The target is a TIGR02444 family protein from Pseudomonas.

Target sequence: MNELQQVEAGVMLRRFAEGVYEQPGVEPLLLDLQDNHGCDVLLLLYACWLGQRREAASFSRWEAIVDWHWPWQAQVVTPLRTARRFLKGREDSADLYVKVKGCELEAELLQLERLASHDRGEALDIRRDDSVEEQLAACCDAQGIELSAALRGRLDRLAVLAAPL

Starting minibinder sequence: MDIEELLIRIAELDDFLEEQSESASGKRKEAIAEARESLAILADFVRKNPDSDIEYIRNKAERIARYLLSLFKDDPEIKEKLEEFMKYINE

Structure prediction before any mutation:
């Protein structure tokens, strides 16, 4: 796949993620997964994308994605998230809260767009057929997140809400 | 944890897995290949990020070792080497 096709794939992935966010109930669910279960929203959205394409990512493929994403997470996303959490519920800074929340989302969507080029440029995996639910579980496993019954239920709900209409 | 020693132990474990792979077939050979790939990614991360938070590297190595232990739960020789690696990580 050439560089132009990789850029187009990134745009398509970003459009997918934006479409998922537009589904009623998805944004609160993703914030709950992030804030209360420690999930990386970028990785969850990519798992939804792979599962809908019937693509499987091995543990090593997810490992490479996590490693590539880690500096951006540590240096951009985490600081924005910390600021957003501090601002939450403060009436005298509600407009700033909204702006910081938007920056946090944009940082994740921009990185997700880049991920399409990065992952496809490193052929680290043999393609397999997996469901969205299976990819979400694999994604959490790669993040070191224990899959409680509560978390599994929320991931199953995300898989339903992320499905195309 | 000493980053240089970690890289040496990863290389030793990879050499062991290469030897095991030479006599393996089927799903066992595939599992060994997956393990070697995962170790290569860990080593590459460590080399490219020498100033990384040592606790992040330790947690990553532990997650990988736990995954590999599950993958080789019925393989006593590989399991033993992975348990030695896990013990080093947790020193």
């Amino acid at each position: 796949m050439n560089e132009l096709q990789q850029v187009e794939a990134g745009v398509m992935l970003r459009r997918f993620a934006e479409g998922v966010y537009e589904q009623p109930g998805v944004e609160p669910l993703l914030l709950d997964l992030q804030d209360n279960h420690g999930c990386d929203v970028l990785l969850l959205l990519y798992a939804c994308w792979l599962g809908q394409r019937r693509e499987a990512a091995s543990f090593s493929r997810w490992e490479a994605i996590v490693d590539w994403h880690w500096p951006w997470q540590a240096q951009v996303v985490t600081p924005l998230r910390t600021a957003r959490r501090f601002l939450k519920g403060r009436e005298d800074s509600a407009d700033l809260y909204v702006k910081v929340k938007g920056c946090e989302l944009e940082a994740e969507l921009l990185q997700l767009e880049r991920l399409a080029s990065h992952d496809r440029g490193e052929a680290l995996d043999i393609r397999r057929d997996d469901s969205v639910e299976e990819q979400l579980a694999a994604c959490c496993d790669a993040q070191g997140i224990e899959l409680s019954a509560a978390l599994r239920g929320r991931l199953d709900r995300l898989a339903v809400l992320a499905a195309p209409l | 944890m000493d980053i240089e020693e970690l890289l040496i132990r990863i290389a030793e474990l990879d050499d062991f897995l290469e030897e095991q792979s030479e006599s393996a077939s089927g799903k066992r050979k595939e599992a060994i290949a997956e393990a070697r790939e995962s170790l290569a990614i860990l080593a590459d991360f460590v080399r490219k990020n020498p100033d990384s938070d040592i606790e992040y590297i330790r947690n990553k190595a532990e997650r990988i070792a736990r995954y590999l232990l599950s993958l080789f739960k019925d393989d006593p020789e590989i399991k033993e080497k992975l348990e030695e690696f896990m013990k080093y990580i947790n020193e």

All structures and binding outcomes described here are computed predictions, not measurements.

The first candidate changes binder glutamate 37 to arginine and tyrosine 67 to phenylalanine. The glutamate, in helix 2, rests against target Ser60, and the tyrosine, in helix 3, against target Phe59. Predicted affinity is much higher, and the pair becomes the baseline. Binder Phe67 keeps the aromatic contact, while Arg37 only grazes the serine. A ring without a hydroxyl may suit the nonpolar partner better, but neither mutation is tested alone.

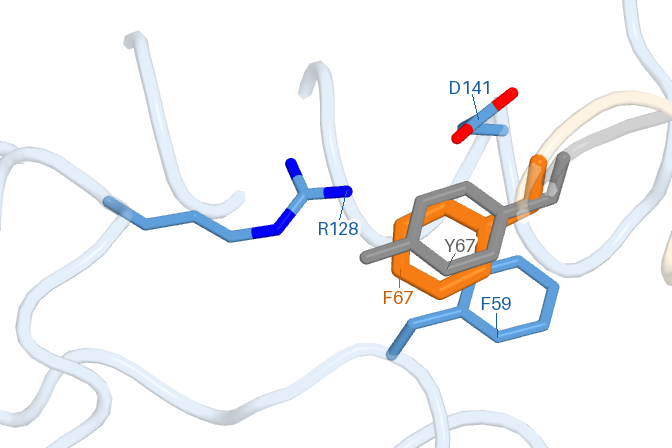
Tyrosine 67 to phenylalanine beside target Phe59, Arg128 and Asp141, with the old side chain gray, the new one orange and target residues blue. These views use one predicted model apiece and draw its polar contacts as dashes; the text follows the consensus of the predictions, so the two can differ.

Next, binder glutamate 30 goes to aspartate, glutamate 34 to methionine and lysine 60 to valine. Glu30 brushes target Ile126, Glu34 hydrogen bonds to target Ser60 and the backbone of Phe59 and Ser60, and Lys60 forms a salt bridge with target Asp67. The combination is predicted to be very harmful. No reliable binding arrangement emerges, plausibly because two sets of polar contacts are given up at once.

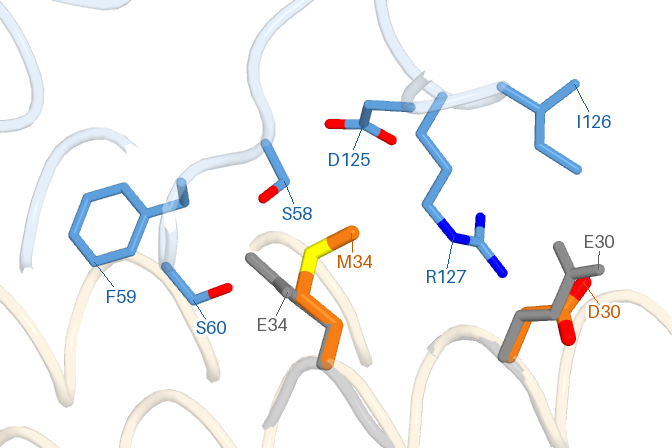
Glutamate 34 to methionine and glutamate 30 to aspartate, overlaid on the baseline pose near target Phe59, Ser60 and Ile126.

Binder aspartate 53 to proline alters a loop residue with no consistent target contact, and accompanies tyrosine 56 to methionine in helix 3, where the tyrosine lies against target Trp70 and hydrogen bonds to it. Predicted affinity increases, and both mutations are kept. Met56 still meets the tryptophan, while Pro53 has no regular partner. A flexible nonpolar chain may fit the indole well, or proline may steady the loop.

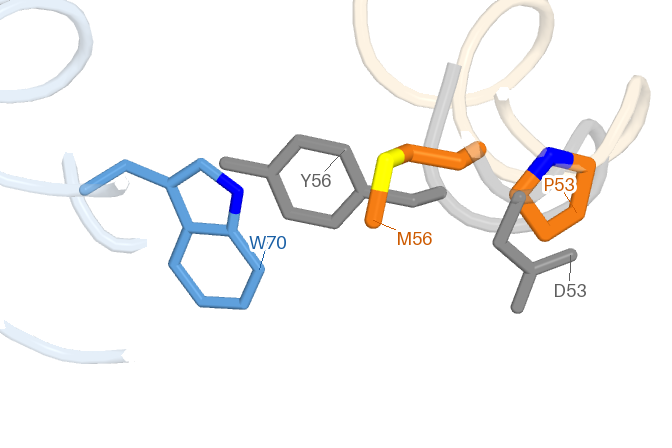
Tyrosine 56 to methionine and aspartate 53 to proline, with target Trp70.

The following candidate takes binder serine 38 to alanine, asparagine 49 to phenylalanine and isoleucine 64 to valine. Ser38 and Ile64 both contact target Phe59, whereas Asn49, in a loop, makes no lasting contact. The candidate is more likely to bind, by the model, and becomes the baseline. Ala38 and Val64 stay against target Phe59, Phe49 reaches target Trp70 and Pro71, and binder Phe45 also gains contact with that tryptophan. This cluster of rings is an attractive explanation, though the other two mutations may contribute.

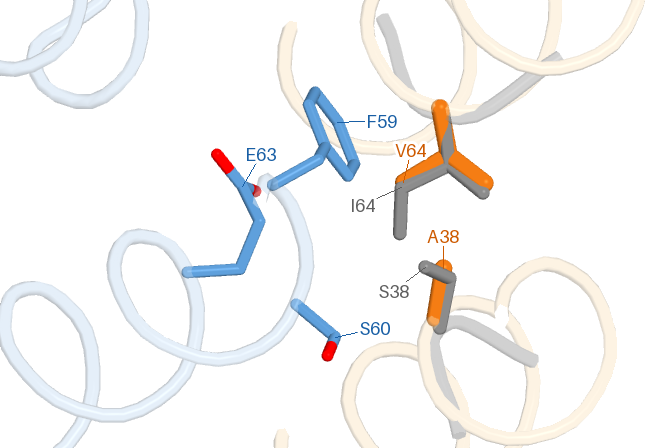
Serine 38 to alanine and isoleucine 64 to valine near target Phe59, Ser60 and Glu63.

Binder phenylalanine 45 to leucine, arginine 63 to tyrosine and phenylalanine 67 to methionine come together. Phe45 lies against target Asp67 and Trp70, and Phe67 against target Phe59. Arg63 pairs with target Glu63 and hydrogen bonds to the backbone of target Asp141 and Ala142. Predicted affinity decreases sharply, and the model cannot place the binder with confidence. Losing two rings and a positive charge beside acidic residues probably weakens both packing and electrostatic attraction.

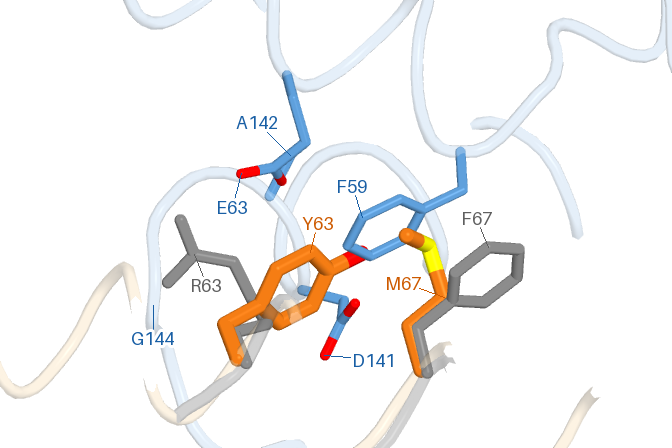
Arginine 63 to tyrosine and phenylalanine 67 to methionine, overlaid on the baseline pose near target Phe59, Glu63 and Asp141.

Another candidate changes binder phenylalanine 45 to tryptophan and phenylalanine 67 to leucine, replacing the ring on target Asp67 and Trp70 and the ring on target Phe59. This is predicted to diminish binding greatly, leaving no dependable complex. The tryptophan may be too bulky, or leucine may be a poor substitute for a flat aromatic face.

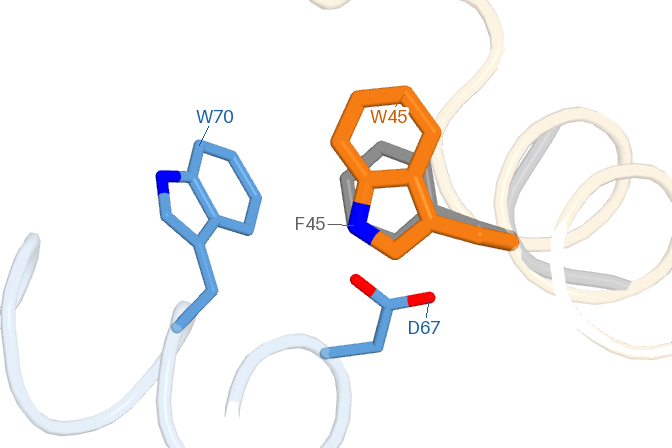
Phenylalanine 45 to tryptophan, superimposed on the baseline pose beside target Asp67 and Trp70.

Binder isoleucine 41 to valine removes one carbon from a helix 2 side chain that touches target Ser60, Glu63 and Ala64. The mutation is predicted to be helpful and is carried forward. Valine retains the contacts with target Glu63 and Ala64, and binder Arg63 gains a salt bridge to target Asp141. The shorter side chain may let the helices settle together more comfortably.

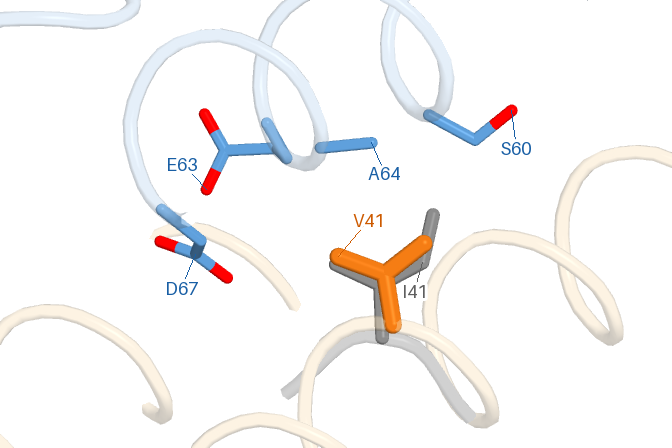
Isoleucine 41 to valine among target Ser60, Glu63, Ala64 and Asp67.

Binder serine 52 to threonine adds a methyl group to a loop residue that just skims target Trp70. It is predicted to be harmless but brings no gain, so serine stays. Threonine makes the same marginal contact, suggesting that this position is too peripheral for a small change to matter.

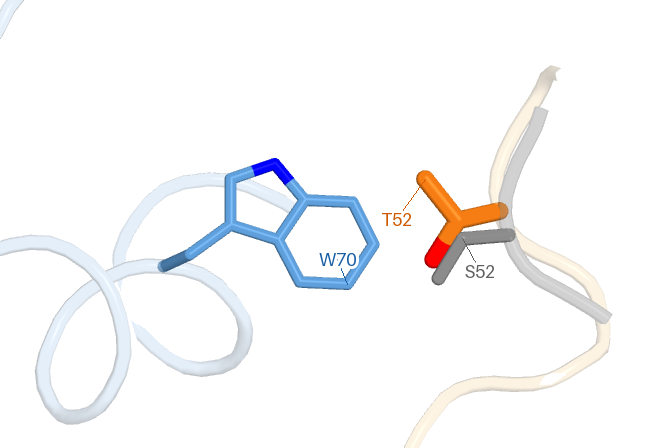
Serine 52 to threonine near target Trp70.

Binder phenylalanine 49 to tryptophan enlarges the ring resting on target Trp70 and Pro71. Predicted affinity is essentially unchanged, and the baseline keeps phenylalanine. The indole touches the same two residues, so its extra surface apparently adds little.

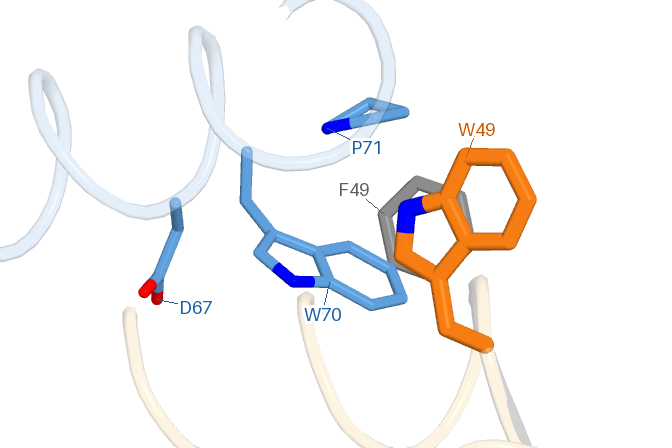
Phenylalanine 49 to tryptophan beside target Trp70 and Pro71.

Binder lysine 60 to leucine replaces the helix 3 residue that forms a salt bridge with target Asp67. Predicted affinity is far lower, and no convincing pose is found. Leucine cannot pair with a carboxylate, and because the mutation stands alone, it points to this charge pair as an important anchor.

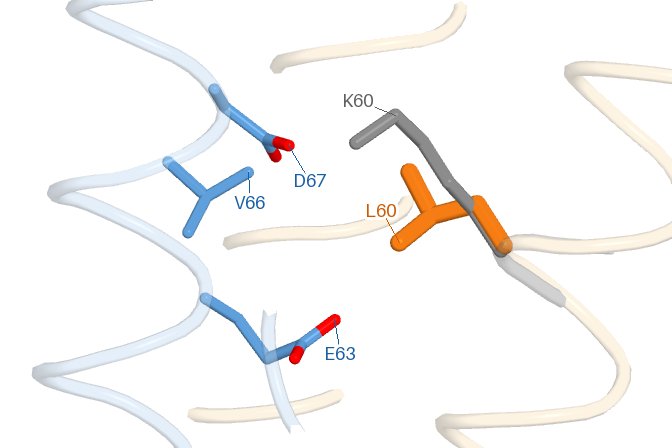
Lysine 60 to leucine, overlaid on the baseline pose near target Glu63, Val66 and Asp67.

Binder valine 41 to alanine is paired with phenylalanine 49 to leucine. The valine sits against target Glu63 and Ala64, and the phenylalanine against target Trp70 and Pro71. By the model, this candidate is much less likely to bind, and its placement is uncertain. Both mutations shrink nonpolar side chains, which could leave two separate patches underfilled.

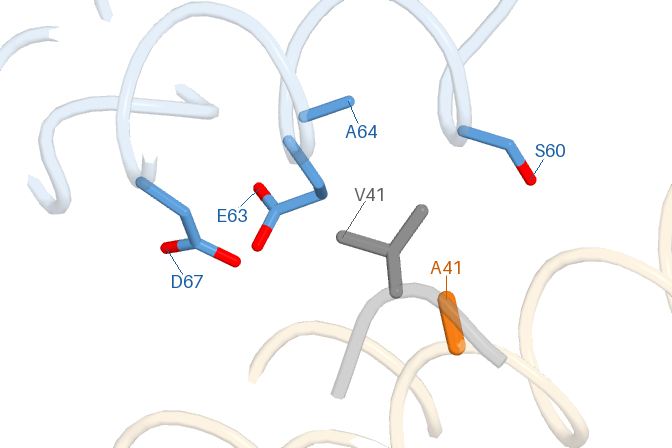
Valine 41 to alanine with target Ser60, Glu63 and Ala64.

The next candidate changes binder arginine 37 to alanine and returns phenylalanine 49 to asparagine and methionine 56 to tyrosine. Arg37 lightly touches target Ser60 and Ala123, Phe49 covers target Trp70 and Pro71, and Met56 adjoins the same tryptophan. Predicted affinity decreases, so the baseline stands. Tyr56 recovers its hydrogen bond to target Trp70, but Asn49 hardly reaches that residue, and binder Glu34 loses its bond to target Ser58. Ala37 remains marginal. The missing ring at position 49 is a likely cost, though it is not isolated here.

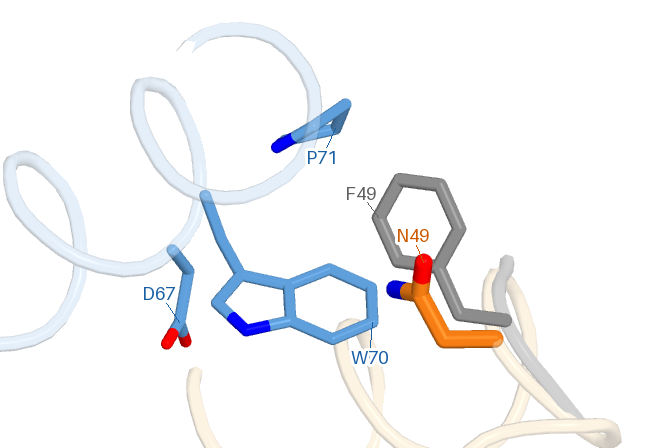
Phenylalanine 49 to asparagine near target Asp67, Trp70 and Pro71.

Binder valine 41 to threonine and phenylalanine 49 to alanine again alter the residue on target Glu63 and Ala64 and the one on target Trp70 and Pro71. Together they are predicted to be strongly harmful. Thr41 keeps valine's contacts, but Ala49 has no stable partner, and binder Phe45 loses touch with target Trp70. The aromatic cluster seems to come apart, and burying threonine's hydroxyl may add a penalty.

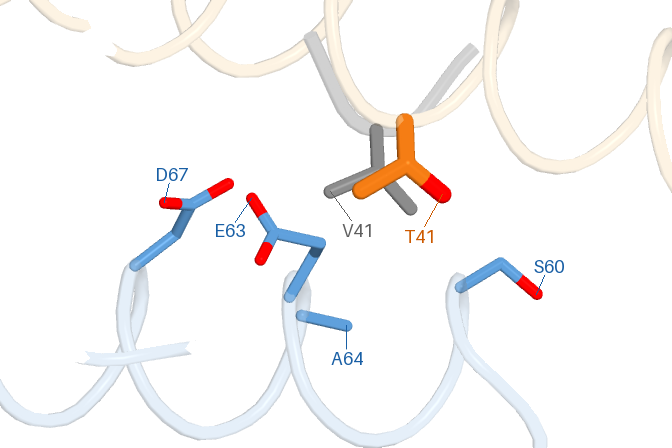
Valine 41 to threonine beside target Glu63 and Ala64.

Binder alanine 38 to glutamate, valine 41 to serine and phenylalanine 67 to arginine make up the following candidate. Ala38 and Phe67 both lean on target Phe59, while Val41 meets target Glu63 and Ala64. Predicted affinity decreases steeply, with no well-defined complex to inspect. Charged and polar groups are costly to strip of water, which probably makes them ill suited to these packing positions.

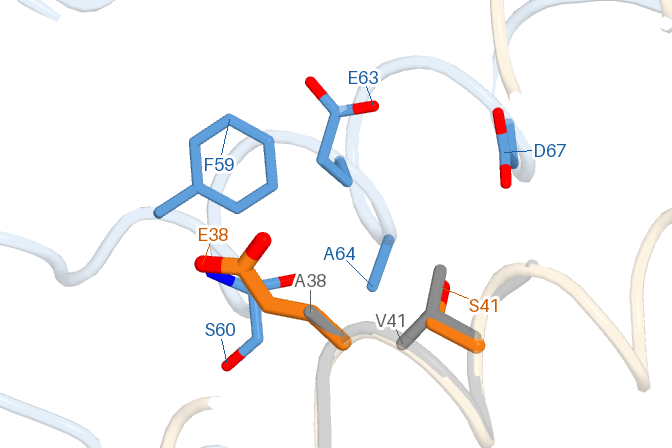
Valine 41 to serine and alanine 38 to glutamate, superimposed on the baseline pose near target Phe59, Glu63 and Ala64.

Binder glutamate 34 to serine shortens a helix 2 side chain that hydrogen bonds to target Ser58 and Ser60 and to the backbone of target Phe59 and Ser60. This single mutation is predicted to diminish binding severely, and the model settles on no trustworthy pose. Those target residues lie at the start of a helix, where exposed backbone amides welcome a carboxylate. Serine probably lacks both the reach and the charge to cap it.

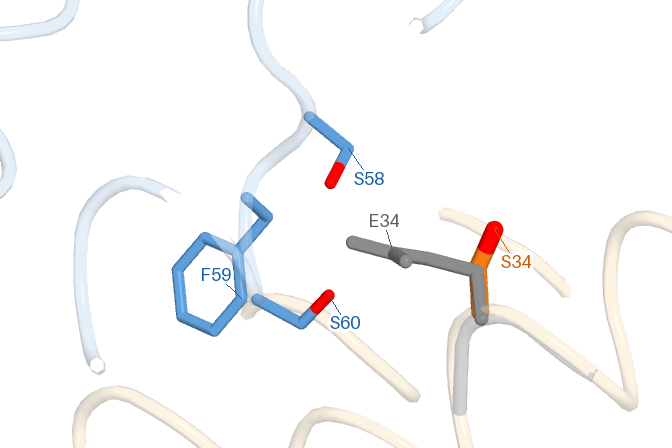
Glutamate 34 to serine, overlaid on the baseline pose at target Ser58, Phe59 and Ser60.

Binder glutamate 34 to phenylalanine puts a ring in place of the same hydrogen bonding partner of target Ser58, Phe59 and Ser60. Predicted affinity is again much lower, without a credible docking arrangement. Since neither a small polar residue nor a large nonpolar one serves, the carboxylate itself appears to matter.

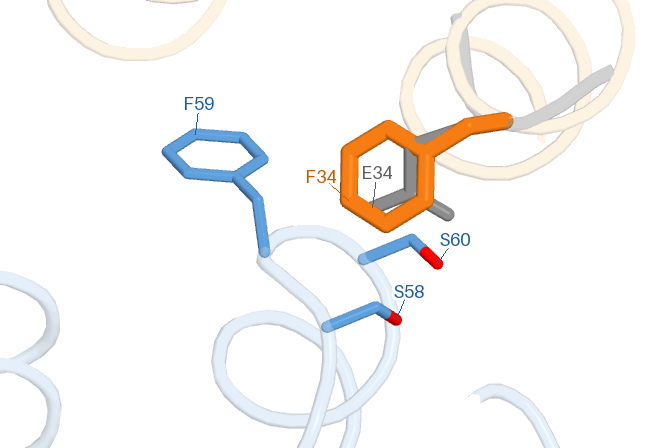
Glutamate 34 to phenylalanine, overlaid on the baseline pose at target Ser58, Phe59 and Ser60.

Along binder helix 3, lysine 60 goes to arginine, phenylalanine 67 to leucine and leucine 71 to asparagine. Lys60 pairs with target Asp67, Phe67 contacts target Phe59, and Leu71 grazes target Arg127. The model finds this candidate far less likely to bind and gives no secure pose from which to read a cause. Arginine preserves the charge, so its different shape, the lost ring or asparagine's weak preference for helices could each be responsible.

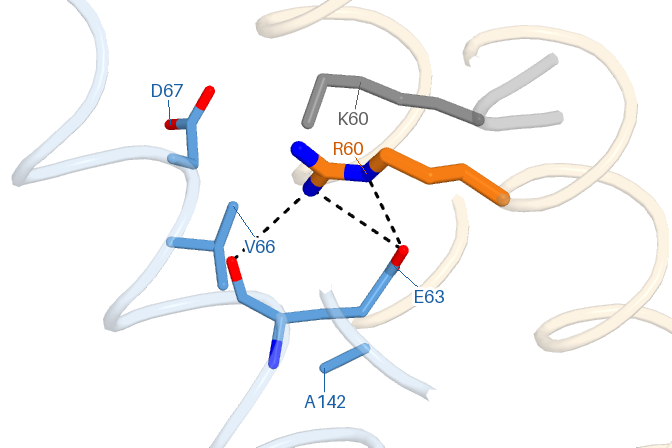
Lysine 60 to arginine near target Glu63, Asp67 and Ala142.

Binder phenylalanine 49 to tyrosine adds a hydroxyl to the ring on target Trp70 and Pro71. The mutation is predicted to be harmless, with no advantage, and is not adopted. Tyrosine keeps both contacts, as tryptophan does, suggesting that an aromatic face matters more here than the particular ring.

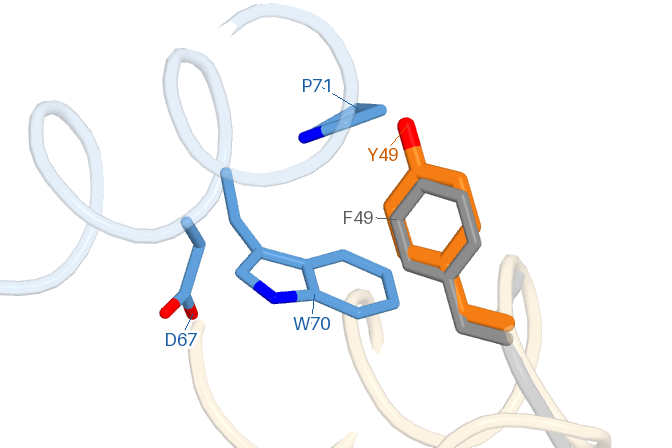
Phenylalanine 49 to tyrosine beside target Trp70 and Pro71.

The best design overall is the baseline established by isoleucine 41 to valine. It also carries Arg37, Ala38, Phe49, Pro53, Met56, Val64 and Phe67 from earlier candidates. Its interface is modelled with confidence, and its predicted affinity is far higher than that of the starting binder.

Final sequence: MDIEELLIRIAELDDFLEEQSESASGKRKEAIAEARRALAVLADFVRKFPDSPIEMIRNKAERVARFLLSLFKDDPEIKEKLEEFMKYINE

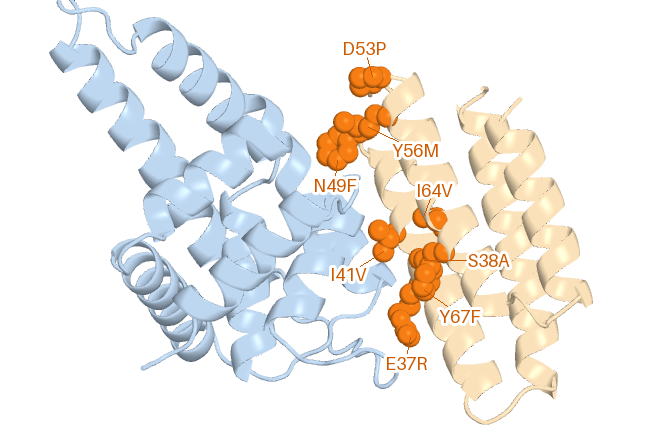
The final complex, with the target pale blue, the binder pale orange and side chains that differ from the start as orange spheres.

Against this target, the predictions favor two nonpolar patches supported by specific polar contacts. Target Phe59 is met by compact residues at binder positions 38 and 64 and by phenylalanine at 67. Target Trp70 is met by binder Phe45, Met56 and an aromatic residue at 49, where phenylalanine, tyrosine and tryptophan do about equally well. Between the patches, binder position 41 favors valine over isoleucine. The polar contacts come from binder Glu34 at the start of the target helix, binder Lys60 opposite target Asp67, and binder Arg63 between target Glu63 and Asp141.

The clearest changes to avoid are removing the binder's carboxylate at 34 or its positive charge at 60, since single mutations at each sharply lower predicted affinity. The predictions also disfavor nonaromatic residues at binder positions 49 and 67, smaller or polar residues at 41, a charge at 38, and the replacements tried for Phe45 and Arg63, although that evidence comes only from candidates with several mutations.